The target is a response regulator receiver domain-containing protein from Acidobacteriota, possibly just one domain of it. The site is a mostly helical surface with adjoining loops, mixing charged and hydrophobic side chains.

Target sequence: MSEIAATAPSKPRVLVADDEQVIANTLAIILNQAGFEARAVYSGEKAIECLDSFQPNMLISDVIMTGMTGIEAAIATRAKMPNCKILLFSGQAATADLLEKARALGHEFEILAKPVHPTDLLAKLRS

The binder is an antibody Fv that starts as: VH: EVQLVQSGAEVKKPGESLKISCKGSGYDFIRYYIGWVRQMPGKGLEWMGIISQYVSFIRYSPSFQGQVTISADKSITTAYLQWSSLKASDTAMYYCARGEVFDELQYDYWGQGTLVTVSS VL: DIVMTQTPLSSPVTLGQPASISCRSSQSLLAPTGNNWLSWLQQRPGQPPRLLIYKASNRFSGVPDRFSGSGAGTDFTLKISRVEAEDVGVYYCMQLYQVPFTFGGGTKVEIK

Predicted complex (target, then binder):
């Protein structure tokens, strides 16, 4: 397989945050098999702790997590790494209130509707 | 009990620097943003900007961008508003107020105000 | 920036009579969730502002029921059903729909 890395010889780095560890691990495995360098973390706080050491090109996060939400993690990530692409998983009416409050502060994010299909996820990341 | 306690009144001359403070207590300081509001003598309220340490976010009103610096020190639960070079037009009362980033209650608690007087 | 316009500028009121304050925004404050992001604040003489009403119509804790808010979209009203001496002060509307957050110019309520 010959992928052309126009500006970087390394695989794009993807941080996957979901407090359901099986989901985070499964997505990381799928992404690693698809030509990404993926790492799973199980909280928003841990995602933020990893930013310096992992230097992700992309953050994928569930919105609803125990403790720091995916929206909160996304805002913090964007502040530190403005070029990091961010994708949030949302499928609940309760997330609409959180997204609305983020928008009021000037933060809008790309959303992938649950249930997440790996083909759709890969298409979003490659676009 | 939620409290926002601001530093005391200041009398300064044009060109001097100043940093005023807003110390929060009785709540989880890092989970709330702190907003700064100016009230010029005899005038209404003007939103200056906000800071949230939780999500590493600072936003200024366009009218105040480049005029002041908003910062915070979470280890002492304190937010700051500072000027590098005061002008007479900075004479005003300055309030801090809190809001939870993801709560419907915004600006529910206010500091007592810090009067800044800038005159020669 | 969302411009907030309050009327009247001054509202002298006989003690025990009602007062009504209008706030109009230059664009809708109605979010897709159905929330109207408009707050009302009271500033008594010599005091900091305090929250009265949030999301257009919800009284904040400890606010007397003589205060009520109504309206949606671009037009909002604060009513005081029976003005008391402690209600003297300046009232501000504030939009929280998007940054920069903005205030109305204020309405002074005073006893005549």
């Amino acid at each position: 397989m010959s992928e052309i890395a126009a500006t970087a010889p390394s695989k794009p780095r993807v941080l996957v945050a979901d407090d359901e560890q099986v989901i985070a691990n499964t997505l990381a495995i799928i992404l690693n098999q698809a030509g990404f360098e993926a790492r799973a973390v199980y909280s928003g706080e841990k995602a933020i702790e990893c930013l310096d050491s992992f230097q992700p090109n992309m953050l994928i996060s569930d919105v609803i997590m125990t403790g720091m939400t995916g929206i909160e993690a996304a805002i913090a990530t964007r502040a530190k790494m403005p070029n990091c692409k961010i994708l949030l998983f949302s499928g609940q009416a309760a997330t609409a209130d959180l997204l609305e409050k983020a928008r009021a502060l000037g933060h809008e994010f790309e959303i992938l509707a649950k249930p997440v299909h790996p083909t759709d996820l890969l298409a979003k990341l490659r676009s | 009990e939620v409290q926002l306690v601001q530093s005391g009144a200041e009398v300064k001359k044009p060109g001097e620097s100043l940093k005023i403070s807003c110390k929060g207590s009785g709540y989880d300081f890092i989970r709330y943003y702190i907003g700064w509001v100016r009230q010029m003598p005899g005038k209404g309220l003007e939103w200056m900007g906000i800071i949230s340490q939780y999500v590493s976010f600072i936003r200024y009103s366009p009218s105040f961008q480049g005029q002041v610096t908003i910062s915070a020190d979470k280890s002492i639960t304190t937010a700051y508003l500072q000027w590098s070079s005061l002008k007479a037009s900075d004479t005003a009362m300055y309030y801090c107020a809190r809001g939870e980033v993801f709560d419907e209650l915004q600006y529910d608690y206010w500091g007592q105000g810090t009067l800044v007087t800038v005159s020669s | 920036d969302i411009v907030m316009t309050q009327t009247p500028l001054s509202s002298p009121v006989t003690l025990g009579q009602p007062a009504s304050i209008s706030c109009r925004s230059s664009q809708s404050l109605l979010a897709p969730t159905g929330n109207n992001w408009l707050s009302w604040l009271q500033q008594r003489p010599g005091q900091p502002p305090r929250l009265l009403i949030y999301k257009a119509s919800n009284r904040f804790s400890g606010v007397p029921d003589r205060f009520s808010g109504s309206g949606a979209g671009t037009d909002f009203t604060l009513k005081i059903s029976r003005v008391e001496a402690e209600d003297v002060g300046v009232y501000y509307c504030m939009q929280l729909y998007q940054v920069p957050f903005t205030f109305g110019g204020g309405t002074k309520v005073e006893i005549k």

None of these binders has been made or tested, and all structures and binding outcomes are computed predictions. Numbering is sequential along each chain. Binder residues are marked VH or VL, and each trial changes the working design, the best one so far.

## VL position 98

Assume VL Gln98 to Asp is introduced in CDR-L3, where the glutamine only grazes target Arg103 and Ala104. Is binding predicted to drop?

Yes, steeply, and the glutamine stays. The variant has no reliable modelled pose. An acid near an arginine might look attractive, and the glutamine's faint contacts do not explain the loss.

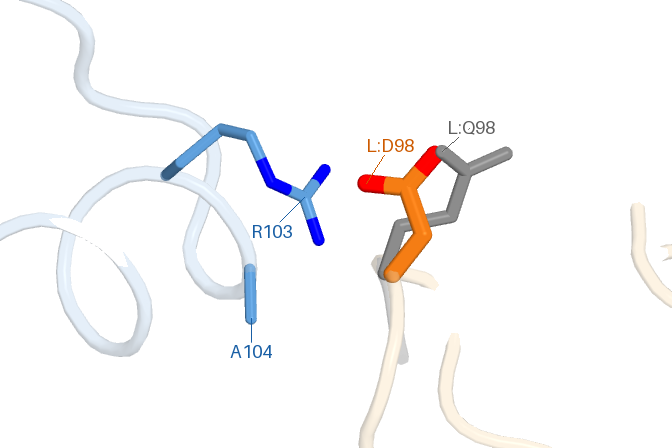
VL Gln98 to Asp, with the old side chain in gray, the new one in orange, and target Arg103 and Ala104 in blue. Dashes in these pictures mark polar contacts in a single prediction; some don't hold up in repeat predictions, and the text doesn't count them.

## VH position 54

Suppose VH Tyr54 to Val is swapped into CDR-H2, replacing a ring that rests against target Met68 and Glu72. Would that be an upgrade?

No, it is a predicted downgrade, and the working design stands. The complex cannot be modelled with confidence. A short, branched valine probably lacks the reach to cover those two residues.

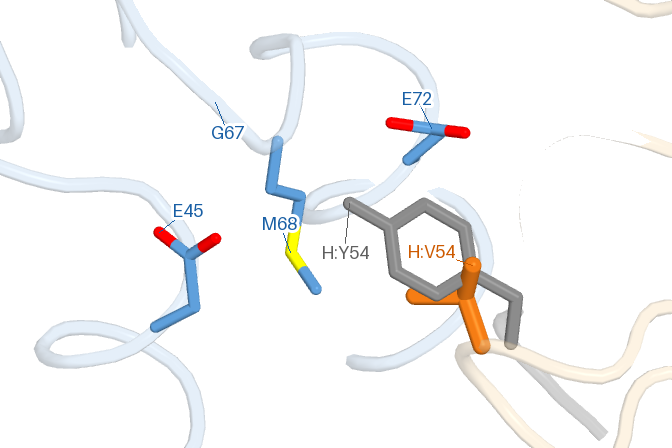
VH Tyr54 to Val beside target Glu45, Gly67, Met68 and Glu72.

## VL position 31

VL Ala31 in CDR-L1 lies against target Glu100. Is binding gained or reduced with Ala31 to Lys?

Predicted binding is greatly reduced, so the alanine stays. No dependable pose emerges. Although lysine complements the glutamate's charge, this spot may have room only for a small side chain.

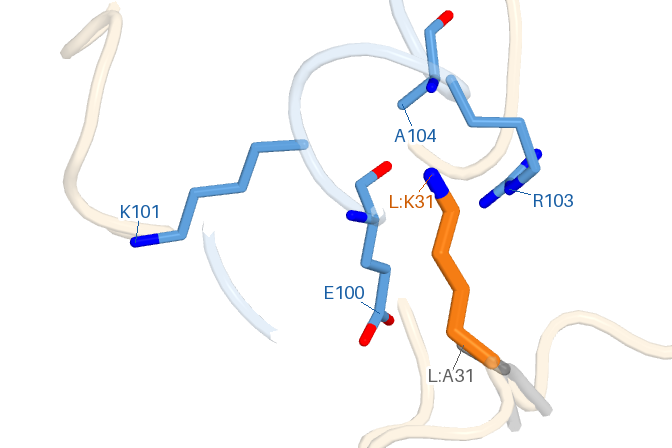
VL Ala31 to Lys, laid onto the earlier design's pose, with target Glu100, Lys101, Arg103 and Ala104.

## VL position 99

In CDR-L3, VL Val99 touches target Leu105 and makes a backbone-to-backbone hydrogen bond with target Ala104. Will the target be bound less tightly after Val99 to Glu?

Yes, far less tightly in the prediction, and the valine remains. The variant cannot be placed confidently. Burying a charge against leucine is probably costly and might disturb the backbone pairing too.

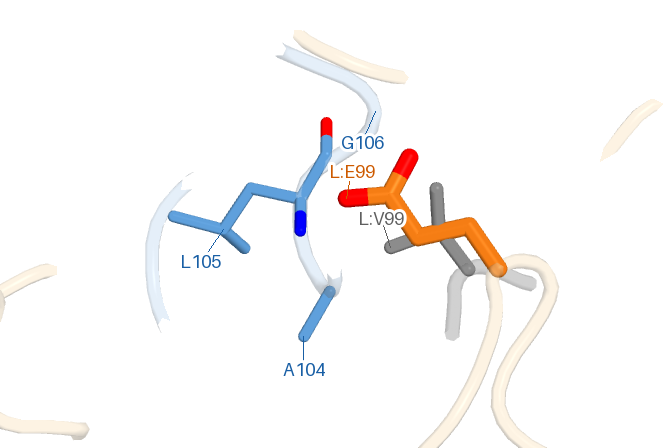
VL Val99 to Glu, overlaid on the earlier design's pose, with target Ala104, Leu105 and Gly106.

## VH position 54 again

VH Tyr54 to Arg replaces the ring lying on target Met68 and Glu72. Would you keep this variant or drop it?

Keep it: predicted binding improves, and it becomes the working design. The arginine preserves both contacts while adding a salt bridge to Glu72 and a hydrogen bond to the backbone of target Gly67. Its long stem likely stands in for the ring while its positive tip suits the acid.

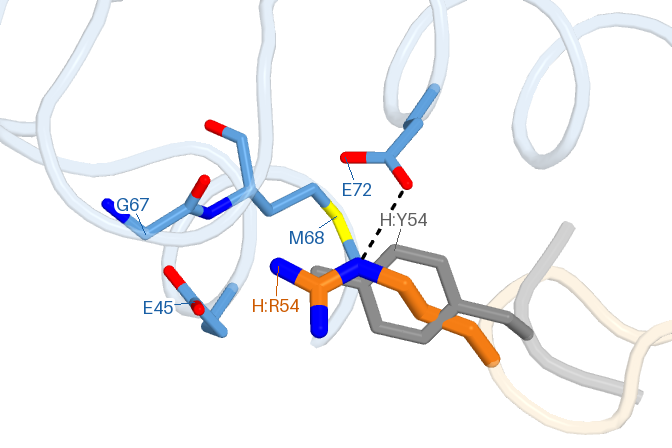
VH Tyr54 to Arg among target Glu45, Gly67, Met68 and Glu72.

## VL position 33

VL Thr33 in CDR-L1 sits against target Ala96 and Glu100, hydrogen bonding to the latter. Would Thr33 to Ser tighten or loosen the grip?

It is expected to loosen it, so the threonine stays. Serine loses those contacts and merely brushes target Asp97. Both residues carry a hydroxyl, which suggests that threonine's methyl group supplies packing and holds that hydroxyl in place.

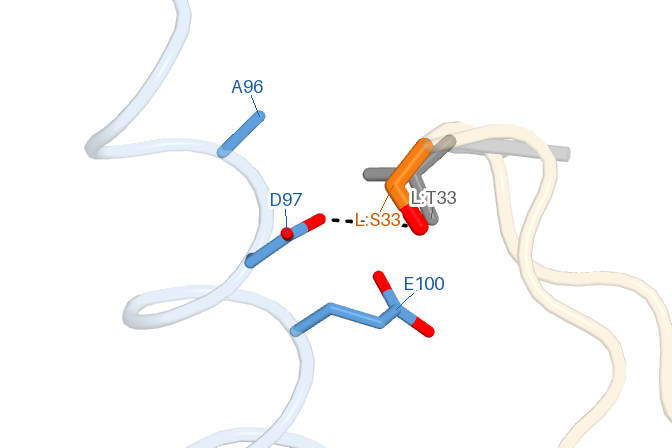
VL Thr33 to Ser near target Ala96, Asp97 and Glu100.

## VL position 97

Assume VL Tyr97 to Gln is made in CDR-L3, where the tyrosine leans on target Arg103 and forms a backbone hydrogen bond to it. Is binding predicted to fall?

Yes, by a wide margin, and the change is discarded. There is no trustworthy pose to inspect. Glutamine could in principle make the same backbone bond, so the missing ring is the likelier cause.

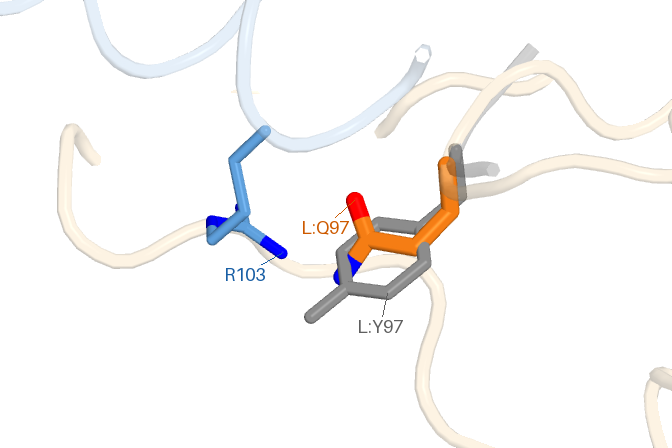
VL Tyr97 to Gln next to target Arg103.

## VH position 104

Suppose VH Glu104 to Asp shortens a CDR-H3 acid that only skims target Lys101. Would that be an upgrade for binding?

Yes, a predicted upgrade, and it joins VH Arg54 in the working design. The aspartate forms a salt bridge with Lys101. Since the charge is unchanged, the gain probably comes from geometry, with the shorter side chain presenting its carboxylate more favorably.

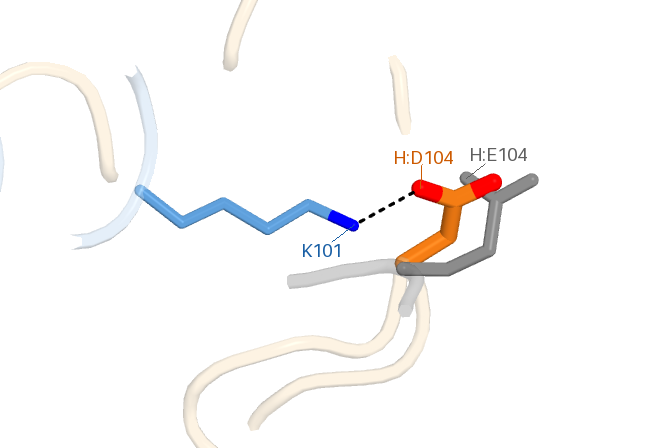
VH Glu104 to Asp with target Lys101.

## Valine at VH position 54

VH Arg54 now contacts target Met68 and Glu72, with a salt bridge to the latter. Is binding gained or reduced with Arg54 to Val?

Computed binding is sharply reduced, and the arginine stays. As before, valine yields no reliable pose. It presumably gives up both reach and charge here, which would fit a larger loss than when it replaces tyrosine.

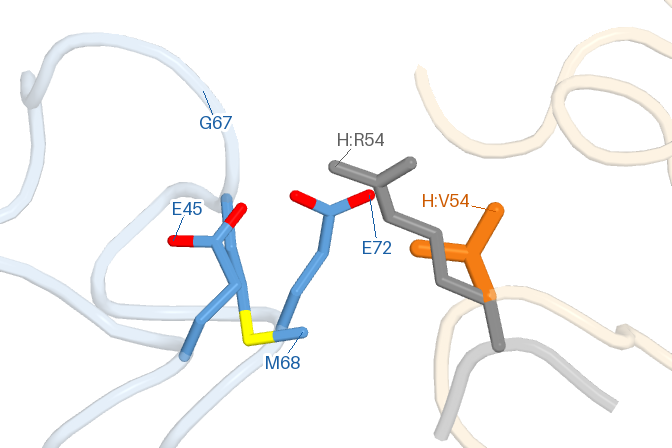
VH Arg54 to Val near target Glu45, Gly67, Met68 and Glu72.

## Phenylalanine at VH position 54

VH Arg54 to Phe puts a ring where the arginine meets target Met68 and pairs with target Glu72. Will the target be held less tightly?

Yes, the modelled hold is weaker, so arginine is retained. Phenylalanine still covers both residues but cannot form the salt bridge, and VH Arg31 pairs with Glu72 instead. That substitute apparently does not make up for the charge lost at position 54.

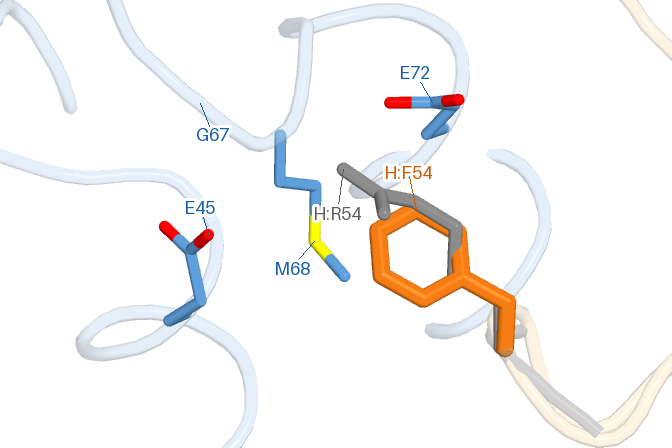
VH Arg54 to Phe alongside target Glu45, Gly67, Met68 and Glu72.

## VH position 59

VH Arg59 in CDR-H2 hydrogen bonds to the backbone of target Leu105. Would you keep an Arg59 to Leu variant or drop it?

Drop it, because predicted binding suffers. The new leucine makes only glancing contact with Leu105. It seems to surrender a polar contact without reaching far enough to earn hydrophobic packing in return.

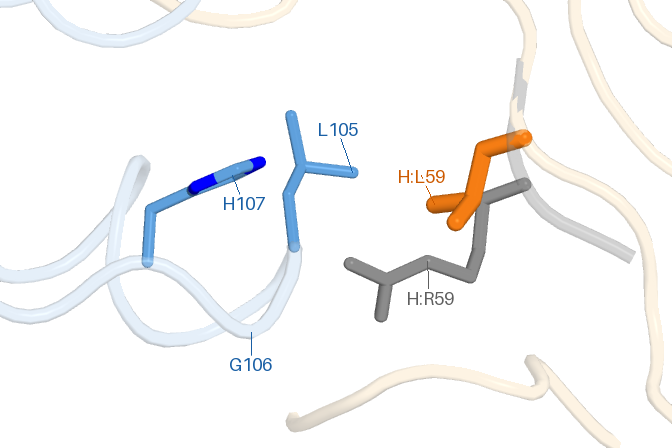
VH Arg59 to Leu with target Leu105, Gly106 and His107.

## Valine at VL position 97

VL Tyr97 to Val changes the residue that lies along target Arg103 and makes a backbone hydrogen bond to it. Would that tighten or loosen the grip?

The predicted grip loosens, and tyrosine remains. Valine loses both interactions with Arg103 and just grazes target Ala104. Hydrophobic character alone appears insufficient without the ring's length and flat face.

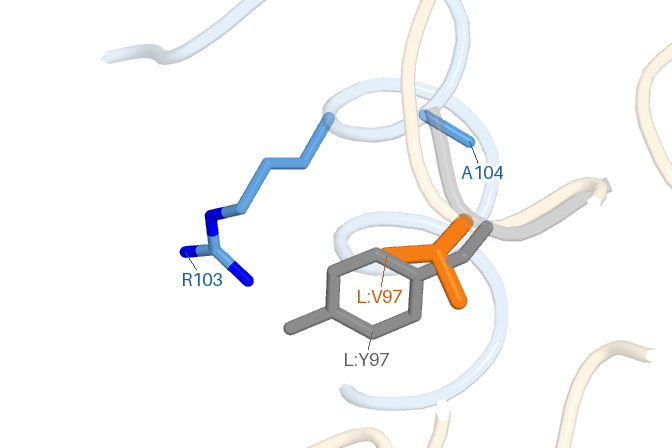
VL Tyr97 to Val beside target Arg103 and Ala104.

## VL position 101

Assume VL Phe101 to Met is introduced in CDR-L3, where the phenylalanine presses on target Leu105. Is binding predicted to drop?

Yes, it is, so the phenylalanine stays. Methionine touches target Ala104 and Leu105 only lightly. A flexible chain probably gives the leucine a poorer surface to rest on than a broad, rigid ring.

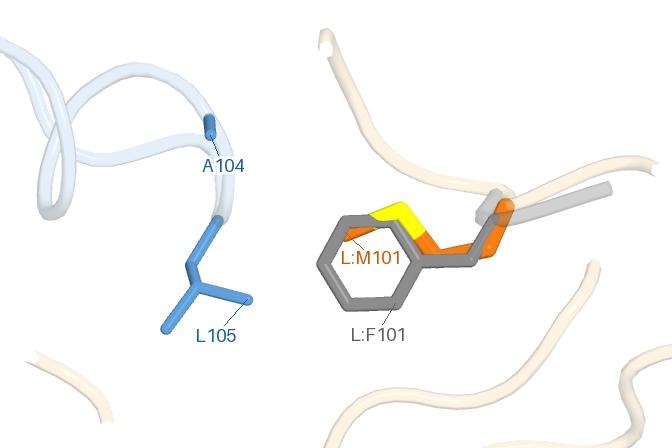
VL Phe101 to Met near target Ala104 and Leu105.

## VH position 101

Suppose VH Val101 to Trp enlarges a CDR-H3 residue that contacts target Leu105. Would that be an upgrade?

No, the prediction is more of a wash, and the working design keeps its valine. Tryptophan reaches target Glu72 and Ile75 as well as Leu105, but neighboring VH Phe102 loses its packing against target Lys101 and Ala102. The gains and losses plausibly cancel.

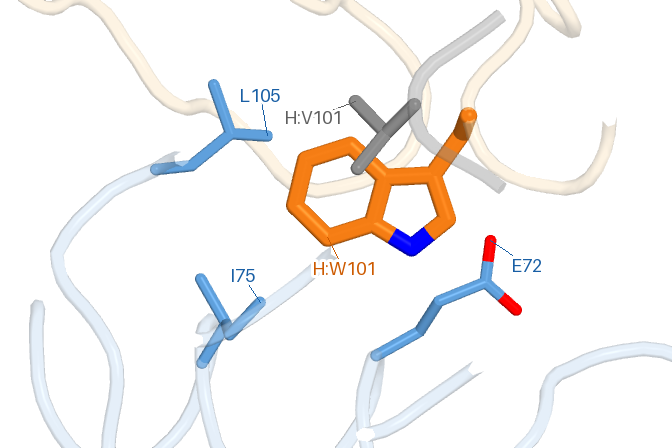
VH Val101 to Trp with target Glu72, Ile75 and Leu105.

## Glutamate at VL position 97

VL Tyr97 holds target Arg103 through packing and a backbone hydrogen bond. Is binding gained or reduced with Tyr97 to Glu?

It is predicted to be reduced, and tyrosine stays again. Glutamate only skims target Arg103 and Ala104, with no salt bridge. Together with glutamine and valine, this suggests that the ring serves this spot better than a smaller side chain, even one of complementary charge.

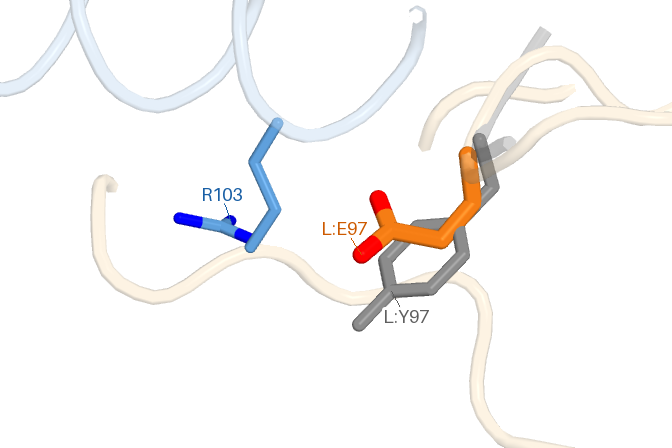
VL Tyr97 to Glu beside target Arg103.

## VH position 99

VH Gly99 in CDR-H3 has no consistent contact with the target. Will the target be bound less tightly after Gly99 to Leu?

No, more tightly according to the prediction, and the change is carried forward. The leucine only brushes target Leu105. VH Phe102 gains a backbone hydrogen bond to target Lys101 but leaves target Ile71 and Glu72, and VH Arg59 loses its bond to Leu105. Replacing a flexible glycine may stiffen or reshape the loop, though the contacts alone do not explain the gain.

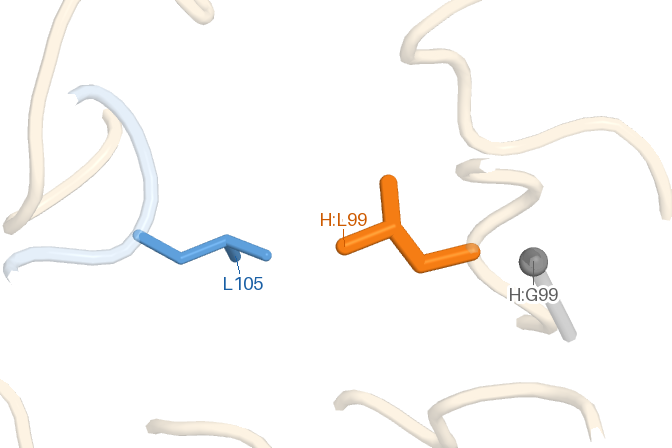
VH Gly99 to Leu near target Leu105.

## What does this target want from a binder?

The best design combines VH Tyr54 to Arg, VH Glu104 to Asp and VH Gly99 to Leu, with VL unchanged. It is predicted to bind far better than the start, and its interface is modelled with moderate confidence.

Its sequence is: VH: EVQLVQSGAEVKKPGESLKISCKGSGYDFIRYYIGWVRQMPGKGLEWMGIISQRVSFIRYSPSFQGQVTISADKSITTAYLQWSSLKASDTAMYYCARLEVFDDLQYDYWGQGTLVTVSS VL: DIVMTQTPLSSPVTLGQPASISCRSSQSLLAPTGNNWLSWLQQRPGQPPRLLIYKASNRFSGVPDRFSGSGAGTDFTLKISRVEAEDVGVYYCMQLYQVPFTFGGGTKVEIK

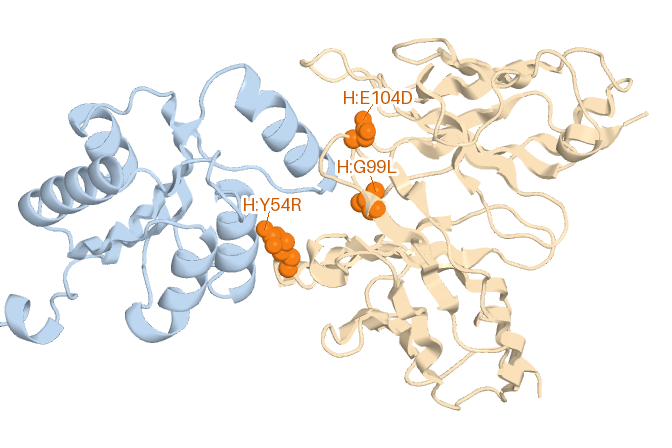
The whole final complex, with the target in pale blue, the binder in pale orange, and side chains that differ from the start as orange spheres.

The predictions favor a long, positive side chain at VH 54, lying across target Met68 and pairing with target Glu72. In CDR-H3 they prefer leucine to glycine at VH 99 and aspartate to glutamate at VH 104, although the aspartate's salt bridge is not among the final model's main contacts. There, target Lys101 takes backbone hydrogen bonds from VH Phe102 and Asp103.

Around target Leu105, they favor hydrophobic side chains, with valine at VL 99 and a ring at VL 101. VH Tyr33 also meets that leucine, while VH Val55 and Phe57 cover target Ile75, though no trial probes these three. Target Arg103 appears best served by aromatic VL Tyr97. Target Glu100 suits a small VL Ala31 and a hydrogen-bonding VL Thr33, alongside the unvaried VL Trp37.

The predictions argue against trimming side chains that already fit, or adding bulk that gains contacts at a neighbor's expense. They also disfavor acids at VL 97, 98 and 99 and lysine at VL 31. An opposite charge nearby seems to help only when the new side chain also preserves the packing.